The surface that this minibinder covers on RimI, an N-alpha-acetyltransferase from Actinomycetota, runs from a short helix and a tryptophan-bearing loop, across several strands with acidic side chains, to a stretch rich in arginine and tyrosine. The structures described here, and the effect of each mutation on the interface, are computed rather than measured.

The target sequence is: MTADTEPVTIGALTRADAQRCAELEAQLFVGDDPWPPAAFNRELASPHNHYVGARSGGTLVGYAGISRLGRTPPFEYEVHTIGVDPAYQGRGIGRRLLRELLDFARGGVVYLEVRTDNDAALALYRSVGFQRVGLRRRYYRVSGADAYTMRRDSGDPS

The 92-residue starting design, which is the first running best, is: MFRLKKLKVRFKSGNVAEYDVDDYEYEKNFDDGSYAYIFYGRGALHIYFSEDPGSSVRIPTDDEIDEETLEEIIENASDDIEKVEAEIEEED

Structure prediction before any mutation:
């Protein structure tokens, strides 16, 4: 249930983190058109976006970002990326990052795309209320991998 | 799938950004701190115009979209944009 023994802290990212995010992105999304450093610079600068990172001993080992869509309520949200250093996977870091994004998006519908063969990510997303709502064939041009589009309803009880 | 061949963005400031026949990254920065940044990443075309709220666009490249719809999406993404002209082609 709890992973409170992890020496990992979650906090906001700044533009100083863009290069390290791009390094992780390149490792994690080989063949899936990883984002370049400049994309992270732009994402981190936008007031509509919320980017958080996971740090172990000062080293960034995970990152995640969500964007608020539109200018007026009701807002929808889109998870743009979530990644955890392979050496740090399996420790609940991805869940902690995702929780931060969903807290930012409280009250709104959230969308994301995920590879159809990423069973761990699919299980995580389903566990927090995402449901598959679409299939995008050969979504990742180089690898040829398919993606599901997943949607999480607002979950607002009132 | 579509690929963006050309994109011309005319800003209300008078600045103009022109993307031409490229399936990778494009960036132009202006003296007033505004910019145009275009790239493809993880199955989508991404376009950013400034750090103002709502000034970015993400369009999955497997969407069936025509040039007029793309232009409207981009024009509506930022209050700073006067006019957009786009040219796309379909890829296998």
């Amino acid at each position: 249930m709890t992973a409170d023994t992890e020496p990992v802290t979650i906090g906001a990212l700044t533009r100083a983190d863009a290069q390290r995010c791009a390094e992780l992105e390149a490792q994690l999304f080989v063949g899936d058109d990883p984002w370049p450093p400049a994309a992270f610079n732009r994402e981190l600068a936008s007031p509509h976006n919320h980017y958080v990172g996971a740090r172990s001993g000062g080293t960034l080992v995970g990152y995640a970002g969500i964007s608020r869509l539109g200018r007026t309520p009701p807002f929808e949200y889109e998870v743009h990326t979530i990644g955890v250093d392979p050496a740090y996977q399996g420790r609940g870091i991805g869940r902690r990052l995702l929780r931060e994004l969903l807290d930012f998006a409280r009250g709104g519908v959230v969308y994301l795309e995920v590879r159809t063969d990423n069973d761990a990510a699919l299980a995580l997303y389903r566990s927090v209320g995402f449901q598959r709502v679409g299939l995008r064939r050969r979504y990742y041009r180089v690898s040829g991998a398919d993606a599901y589009t997943m949607r999480r309803d607002s979950g607002d009880p009132s | 799938m579509f690929r963006l061949k050309k994109l011309k963005v005319r800003f209300k400031s008078g600045n103009v950004a022109e993307y031409d026949v490229d399936d990778y990254e494009y960036e132009k920065n202006f003296d007033d701190g505004s910019y145009a940044y275009i790239f493809y990443g993880r199955g989508a075309l991404h376009i950013y115009f400034s750090e103002d709220p709502g000034s970015s666009v993400r369009i999955p490249t497997d969407d069936e979209i025509d040039e007029e719809t793309l232009e409207e999406i981009i024009e509506n993404a930022s209050d700073d944009i006067e006019k957009v002209e786009a040219e796309i082609e379909e890829e296998d």

What happens when Y35W+N76Y puts larger aromatic side chains at two binder positions? Tyr35 lies on a strand against the target's Arg42, while Asn76, in the binder's helix, only grazes the target's Arg71. The variant ranks about level with the start, and neither mutation is kept. Trp35 rests on the same arginine, and Tyr76 meets the target's Gly70. The tryptophan seems simply to do the job that tyrosine already does.

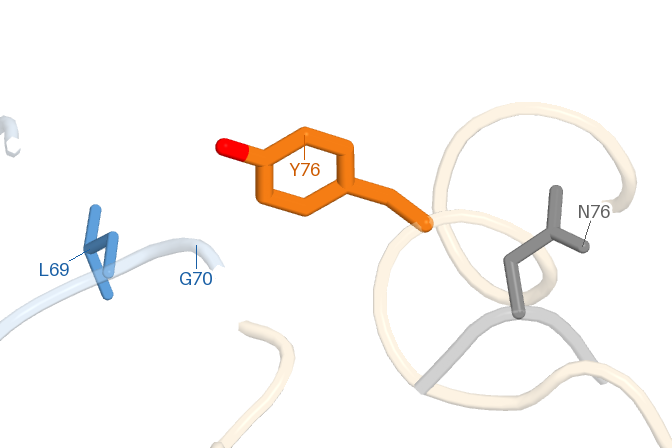
N76Y near the target's Leu69 and Gly70, with the old side chain in gray, the new one in orange and target residues in blue. Only one of the repeated predictions is pictured each time, with dashes for its possible hydrogen bonds; the description keeps to bonds found in a majority of the models.

How does M1R+D62S fare along the target's arginine-rich stretch? The binder's Met1 leans on the target's Arg138 and Tyr139, and its Asp62 forms a salt bridge with Arg136. The result is a predicted gain, and this variant becomes the running best. Arg1 donates hydrogen bonds to the backbone of Arg138 and Tyr139 and lies against Arg141, while Ser62 makes only light contact. Those backbone bonds may outweigh the nearby positive charges and the lost salt bridge, though the two mutations cannot be judged separately.

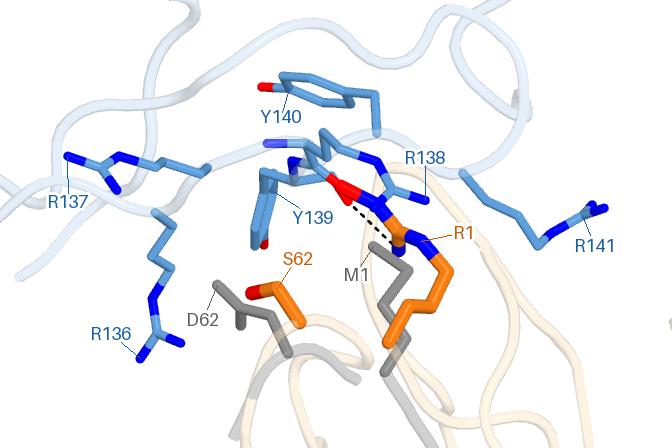
M1R and D62S beside the target's stretch from Arg136 to Arg141.

What does Y37V do where the binder's sheet meets the target's helix? The binder's Tyr37 covers the target's Ala38, Ala39 and Arg42 and hydrogen-bonds to the backbone of Ala39. The variant is predicted to bind far worse and is set aside. Val37 reaches only the arginine. Alanines leave a helix surface exposed, and valine is probably too short to cover it, besides having no hydroxyl to offer the backbone.

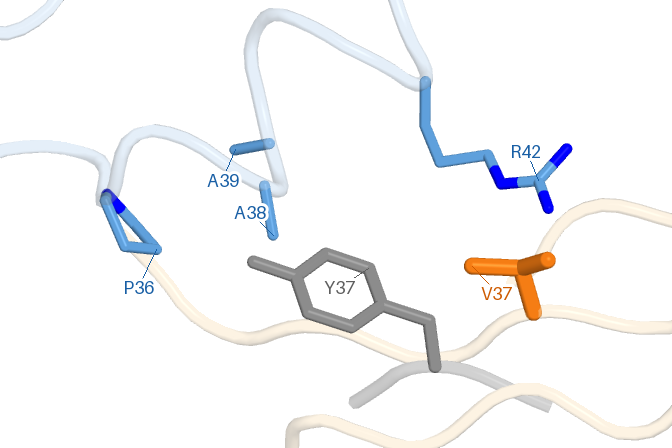
Y37V opposite the target's Pro36, Ala38, Ala39 and Arg42.

Does E51M, in a binder loop, make a difference? Glu51 has no lasting contact with the target. Predicted binding is essentially unchanged, so the running best stands. Met51 finds no partner either, which presumably leaves the interface indifferent to the swap.

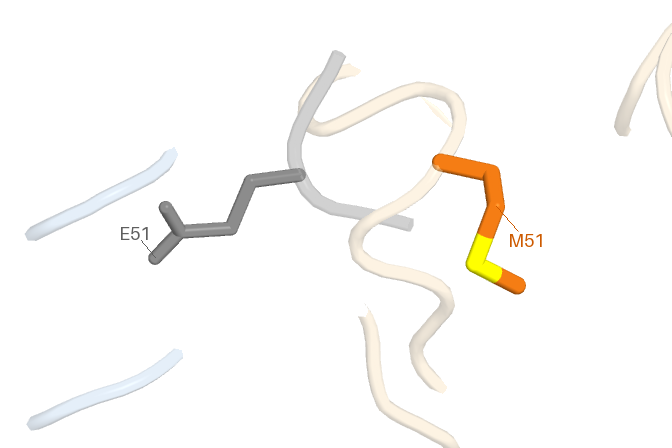
E51M, with the old binder laid onto the new pose and no target residue close enough to draw.

What comes of E25V+S62D, which removes one acid from the binder and restores another? The binder's Glu25 sits against the target's Pro36, and Ser62 brushes Arg136, Arg137 and Tyr139. The pair brings a large predicted loss and is dropped. Asp62 regains its salt bridge with Arg136, but Val25 loses touch with the target, and the binder's Arg1 leaves Arg141. The missing proline contact may contribute, although either mutation could be responsible. A restored salt bridge does not guarantee a higher rank.

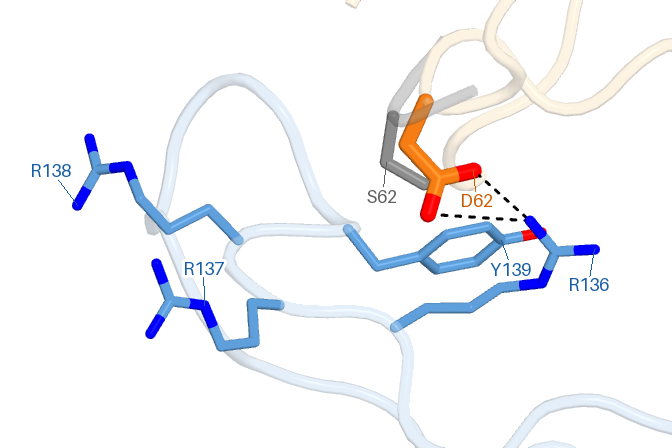
S62D next to the target's Arg136, Arg137, Arg138 and Tyr139.

How does the interface respond to E27L+F39Y? The binder's Glu27 pairs with the target's Arg42, and its Phe39 nestles against Trp35, Pro36 and Ala39 of the target. This variant ranks far lower and is discarded. The prediction cannot settle on a reliable placement for the binder, so the new contacts are unknown. Leucine cannot form the salt bridge, and an added hydroxyl might crowd position 39, but both explanations are conjecture.

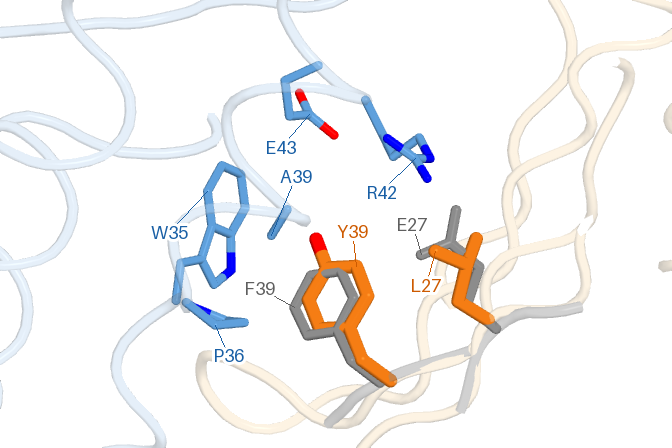
F39Y and E27L with the target's Trp35, Pro36, Ala39, Arg42 and Glu43.

What about R42F+D92W, in a binder loop and at the end of the chain? The binder's own Arg42 reaches among the target's Phe29, Trp35 and Tyr140, forms a salt bridge with the target's Glu25, and hydrogen-bonds to Thr81 and the backbone of His80. Asp92 has no regular partner. The combination is predicted to impair binding and is not carried forward. Phe42 keeps the aromatic neighbors and the loop's main-chain hydrogen bonds, but loses the salt bridge and the bonds to His80 and Thr81. Trp92 just skims the target's Arg138. The likely lesson is that this pocket needs a charged, hydrogen-bonding tip as well as bulk.

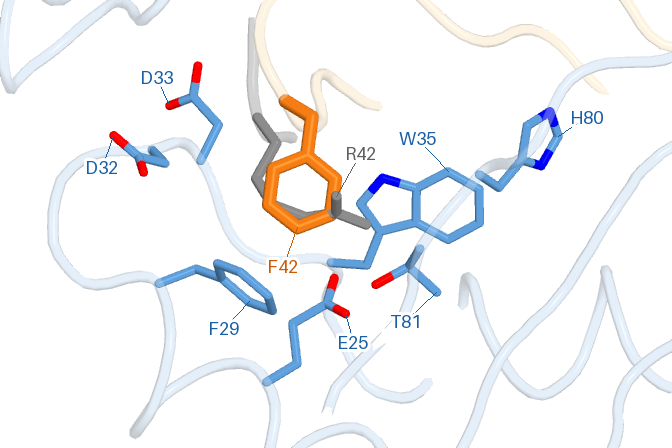
R42F among the target's Glu25, Phe29, Asp32, Asp33, Trp35, His80 and Thr81.

And with a different companion, as Y35E+R42F? The binder's Arg42 again starts in its pocket, and Tyr35 lies against the target's Arg42. The variant is computed to be strongly unfavorable, leaving the running best in place. Phe42 gives up the same polar contacts as before, while Glu35 forms a salt bridge with the target's arginine. The deeper drop suggests that this charge pair is a poor substitute for a ring lying along the arginine, though the absence of D92W could also matter.

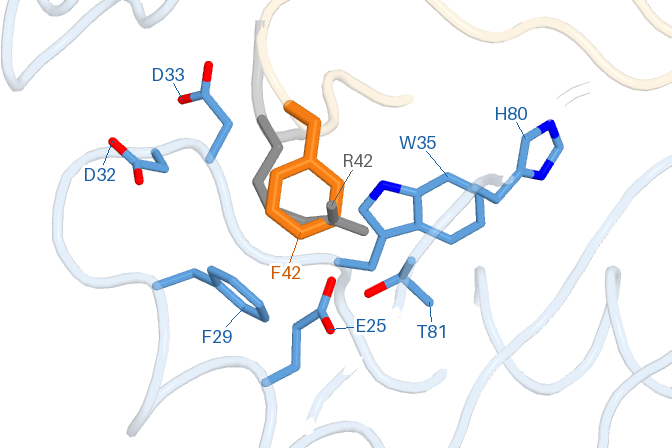
R42F in the pocket formed by the target's Glu25, Phe29, Trp35, His80 and Thr81.

What is the effect of F39S on its own? The binder's Phe39 fills the space beside the target's Trp35, Pro36 and Ala39. The variant shows a large predicted loss and is not kept. Ser39 retains only a faint contact with the alanine, and the binder's neighboring Arg42 loses its bond to the His80 backbone. Removing the ring probably leaves a gap over the tryptophan and proline, whose broad faces suit a flat side chain.

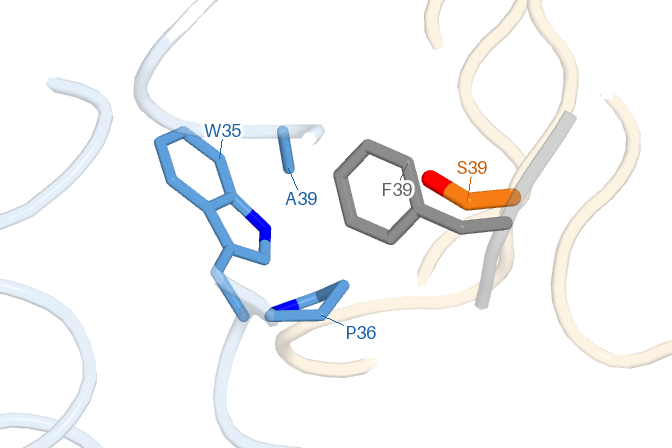
F39S facing the target's Trp35, Pro36 and Ala39.

Does I47F, on one of the binder's strands, change anything? Ile47 makes no persistent contact with the target. The variant is predicted to bind better and takes over as the running best. Phe47 does not touch the target either, but the binder's Tyr40 now lies against Asp33 and Arg141 and hydrogen-bonds to the Arg141 backbone. The larger residue may adjust the sheet from behind. Similar Tyr40 contacts appear in Y35W+N76Y without a predicted gain, however, so they do not fully explain the result.

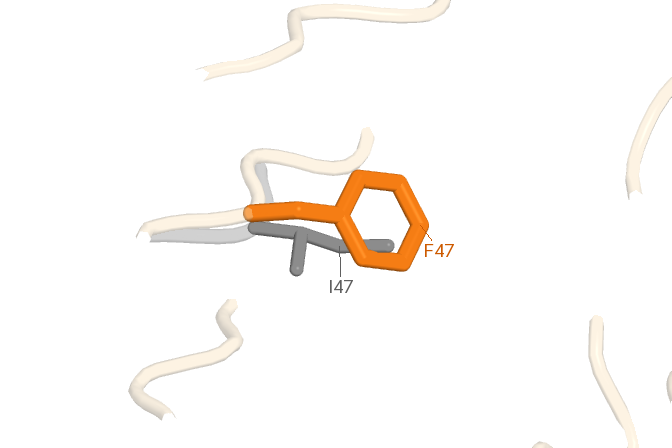
I47F, with no target residue near enough to be drawn.

Where does F39H+A44S lead? The binder's Phe39 contacts the target's Trp35, Pro36 and Ala39, while Ala44 only brushes Tyr139. The pair is predicted to improve binding, and both mutations join the running best. His39 keeps the phenylalanine's partners, and Ser44 adds a hydrogen bond to Tyr139. The binder's Glu51 also comes to rest on the target's Ala45. Plausibly, a compact ring is enough at position 39 and the serine hydroxyl supplies something extra, but neither mutation is tested alone.

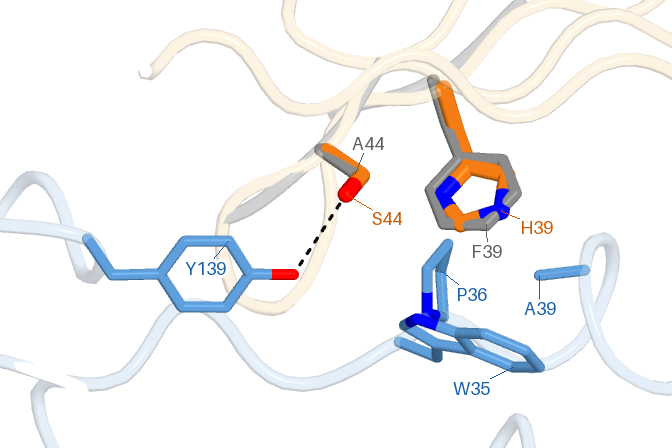
F39H and A44S with the target's Trp35, Pro36, Ala39 and Tyr139.

What follows when Y35E+Y40W replaces two binder tyrosines? Tyr35 rests on the target's Arg42, and Tyr40 lies against Asp33 and Arg141, hydrogen-bonding to the former and to the backbone of the latter. The variant ranks lower and is left behind. Glu35 again makes its salt bridge, and Trp40 stays beside the same residues but loses the hydrogen bonds. The missing hydroxyl at position 40 and the missing ring at 35 are both reasonable suspects.

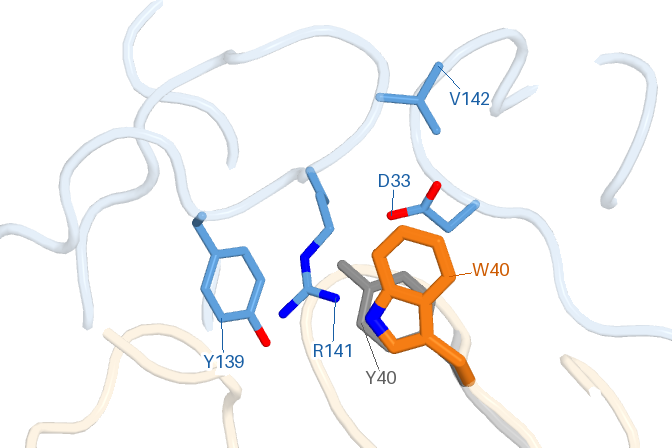
Y40W near the target's Asp33, Tyr139, Arg141 and Val142.

How does Y37F+N76Y compare with the running best? The binder's Tyr37 spans the target's Ala38, Ala39 and Arg42, bonding to the Ala39 backbone, and Asn76 is marginally in touch with Arg71. The outcome is a predicted loss, so the pair is dropped. Phe37 covers the same residues without the hydrogen bond, while Tyr76 gains a main-chain bond to Arg71. N76Y was part of a neutral variant earlier, which points tentatively to the lost hydroxyl. Alongside the steeper fall with valine, this suggests that both ring and hydroxyl count at position 37.

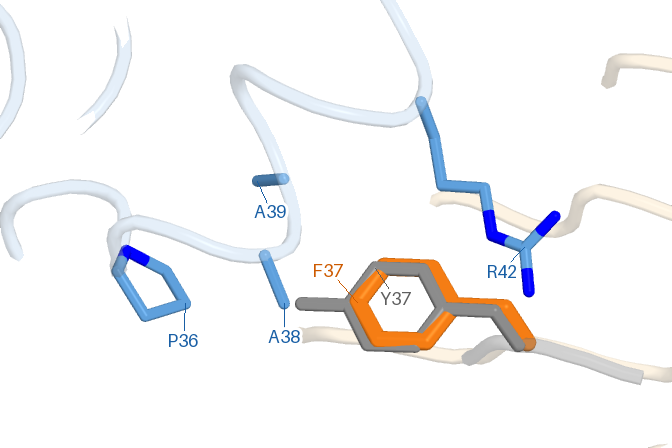
Y37F over the target's Pro36, Ala38, Ala39 and Arg42.

What does the target make of R1K+Y48I? The binder's Arg1 lies along the target's Arg138 and bonds to its backbone. Tyr48 contacts the target's Arg42 and Glu43, with a hydrogen bond to the glutamate. The variant is predicted to bind much worse and is not retained. Lys1 has no stable contact, and Ile48 keeps only the arginine. Lysine preserves the charge but lacks arginine's broad hydrogen-bonding head, while isoleucine lacks tyrosine's reach and hydroxyl, so both may contribute.

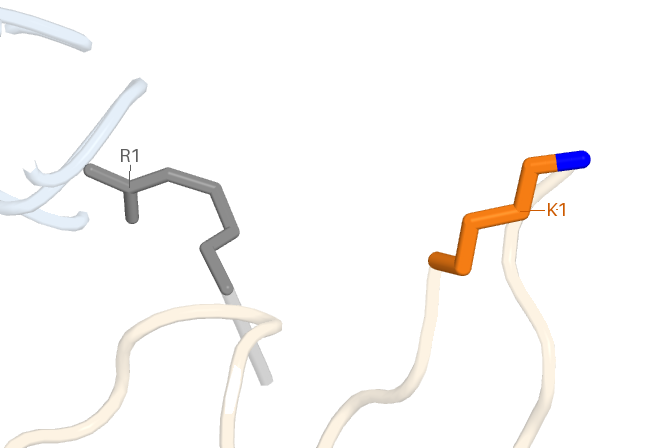
R1K, with the old binder superimposed on the new pose and no target residue within drawing distance.

What happens with the longer side chains of D63E+A77Y? The binder's Asp63 forms a salt bridge with the target's Arg136, and the backbone of Ala77 hydrogen-bonds to Arg71. The pair is computed to be unfavorable, and the running best holds. Both interactions survive the mutations. Elsewhere, the binder's Glu51 leaves Ala45 and its Gly54 gains a bond to the target's Ser46, but the contacts give no clear explanation.

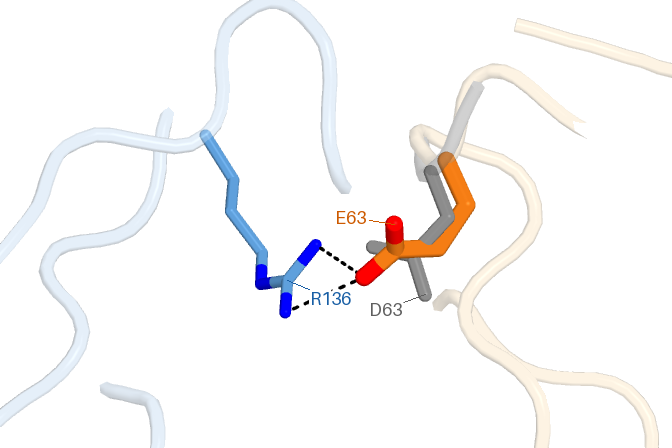
D63E beside the target's Arg136.

How does E25I play out on the binder's strand? Its Glu25 rests against the target's Pro36. The mutation is predicted to impair binding and is not adopted. Ile25 touches both Pro36 and Ala38, but the binder's Tyr37 loses its side-chain contact with Ala38 and shifts its hydrogen bond from the backbone of Ala39 to that of Ala38. The branched side chain may be displacing a valuable neighbor. The earlier valine variant also fits the idea that branched hydrophobic residues suit this position poorly.

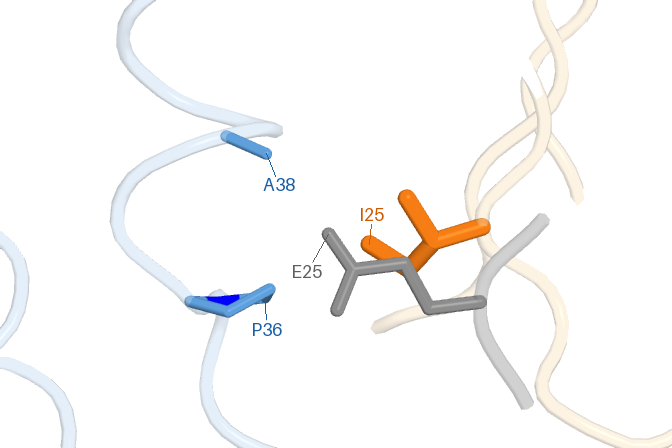
E25I against the target's Pro36 and Ala38.

The best design overall carries M1R+F39H+A44S+I47F+D62S. It ranks far higher than the start, and its interface is predicted with confidence.

Its sequence is: RFRLKKLKVRFKSGNVAEYDVDDYEYEKNFDDGSYAYIHYGRGSLHFYFSEDPGSSVRIPTSDEIDEETLEEIIENASDDIEKVEAEIEEED

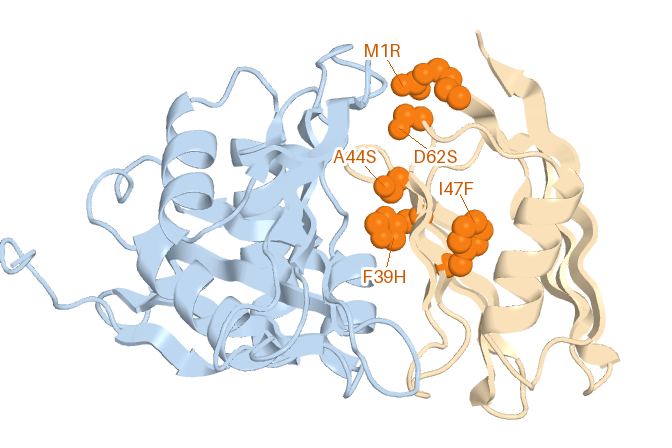
The whole final complex, with the target in pale blue, the binder in pale orange and the side chains that differ from the start as orange spheres.

Against this target, the predictions favor flat rings over the helix and the adjoining tryptophan loop. The clearest evidence is for tyrosine at binder position 37 and a compact ring, histidine or phenylalanine, at 39. With less certainty, they also favor an aromatic residue at 35, tyrosines at 40 and 48 whose hydroxyls reach the target's Asp33 and Glu43, and glutamates at 25 and 27. Binder position 42 appears to need arginine, which can pass between aromatic side chains and still pair with the target's Glu25.

Along the target's basic stretch, the preferred combination has Arg1 bonding to the backbone, serines at 44 and 62, and Asp63 paired with Arg136. The binder's Arg58 bridges to the target's Glu78 and Glu113, though it is never varied, and Phe47 seems to help without touching the target. The predictions argue against shrinking the central rings, removing polar tips that have partners, placing branched hydrophobic residues at binder position 25, or counting on a new salt bridge to replace an aromatic contact.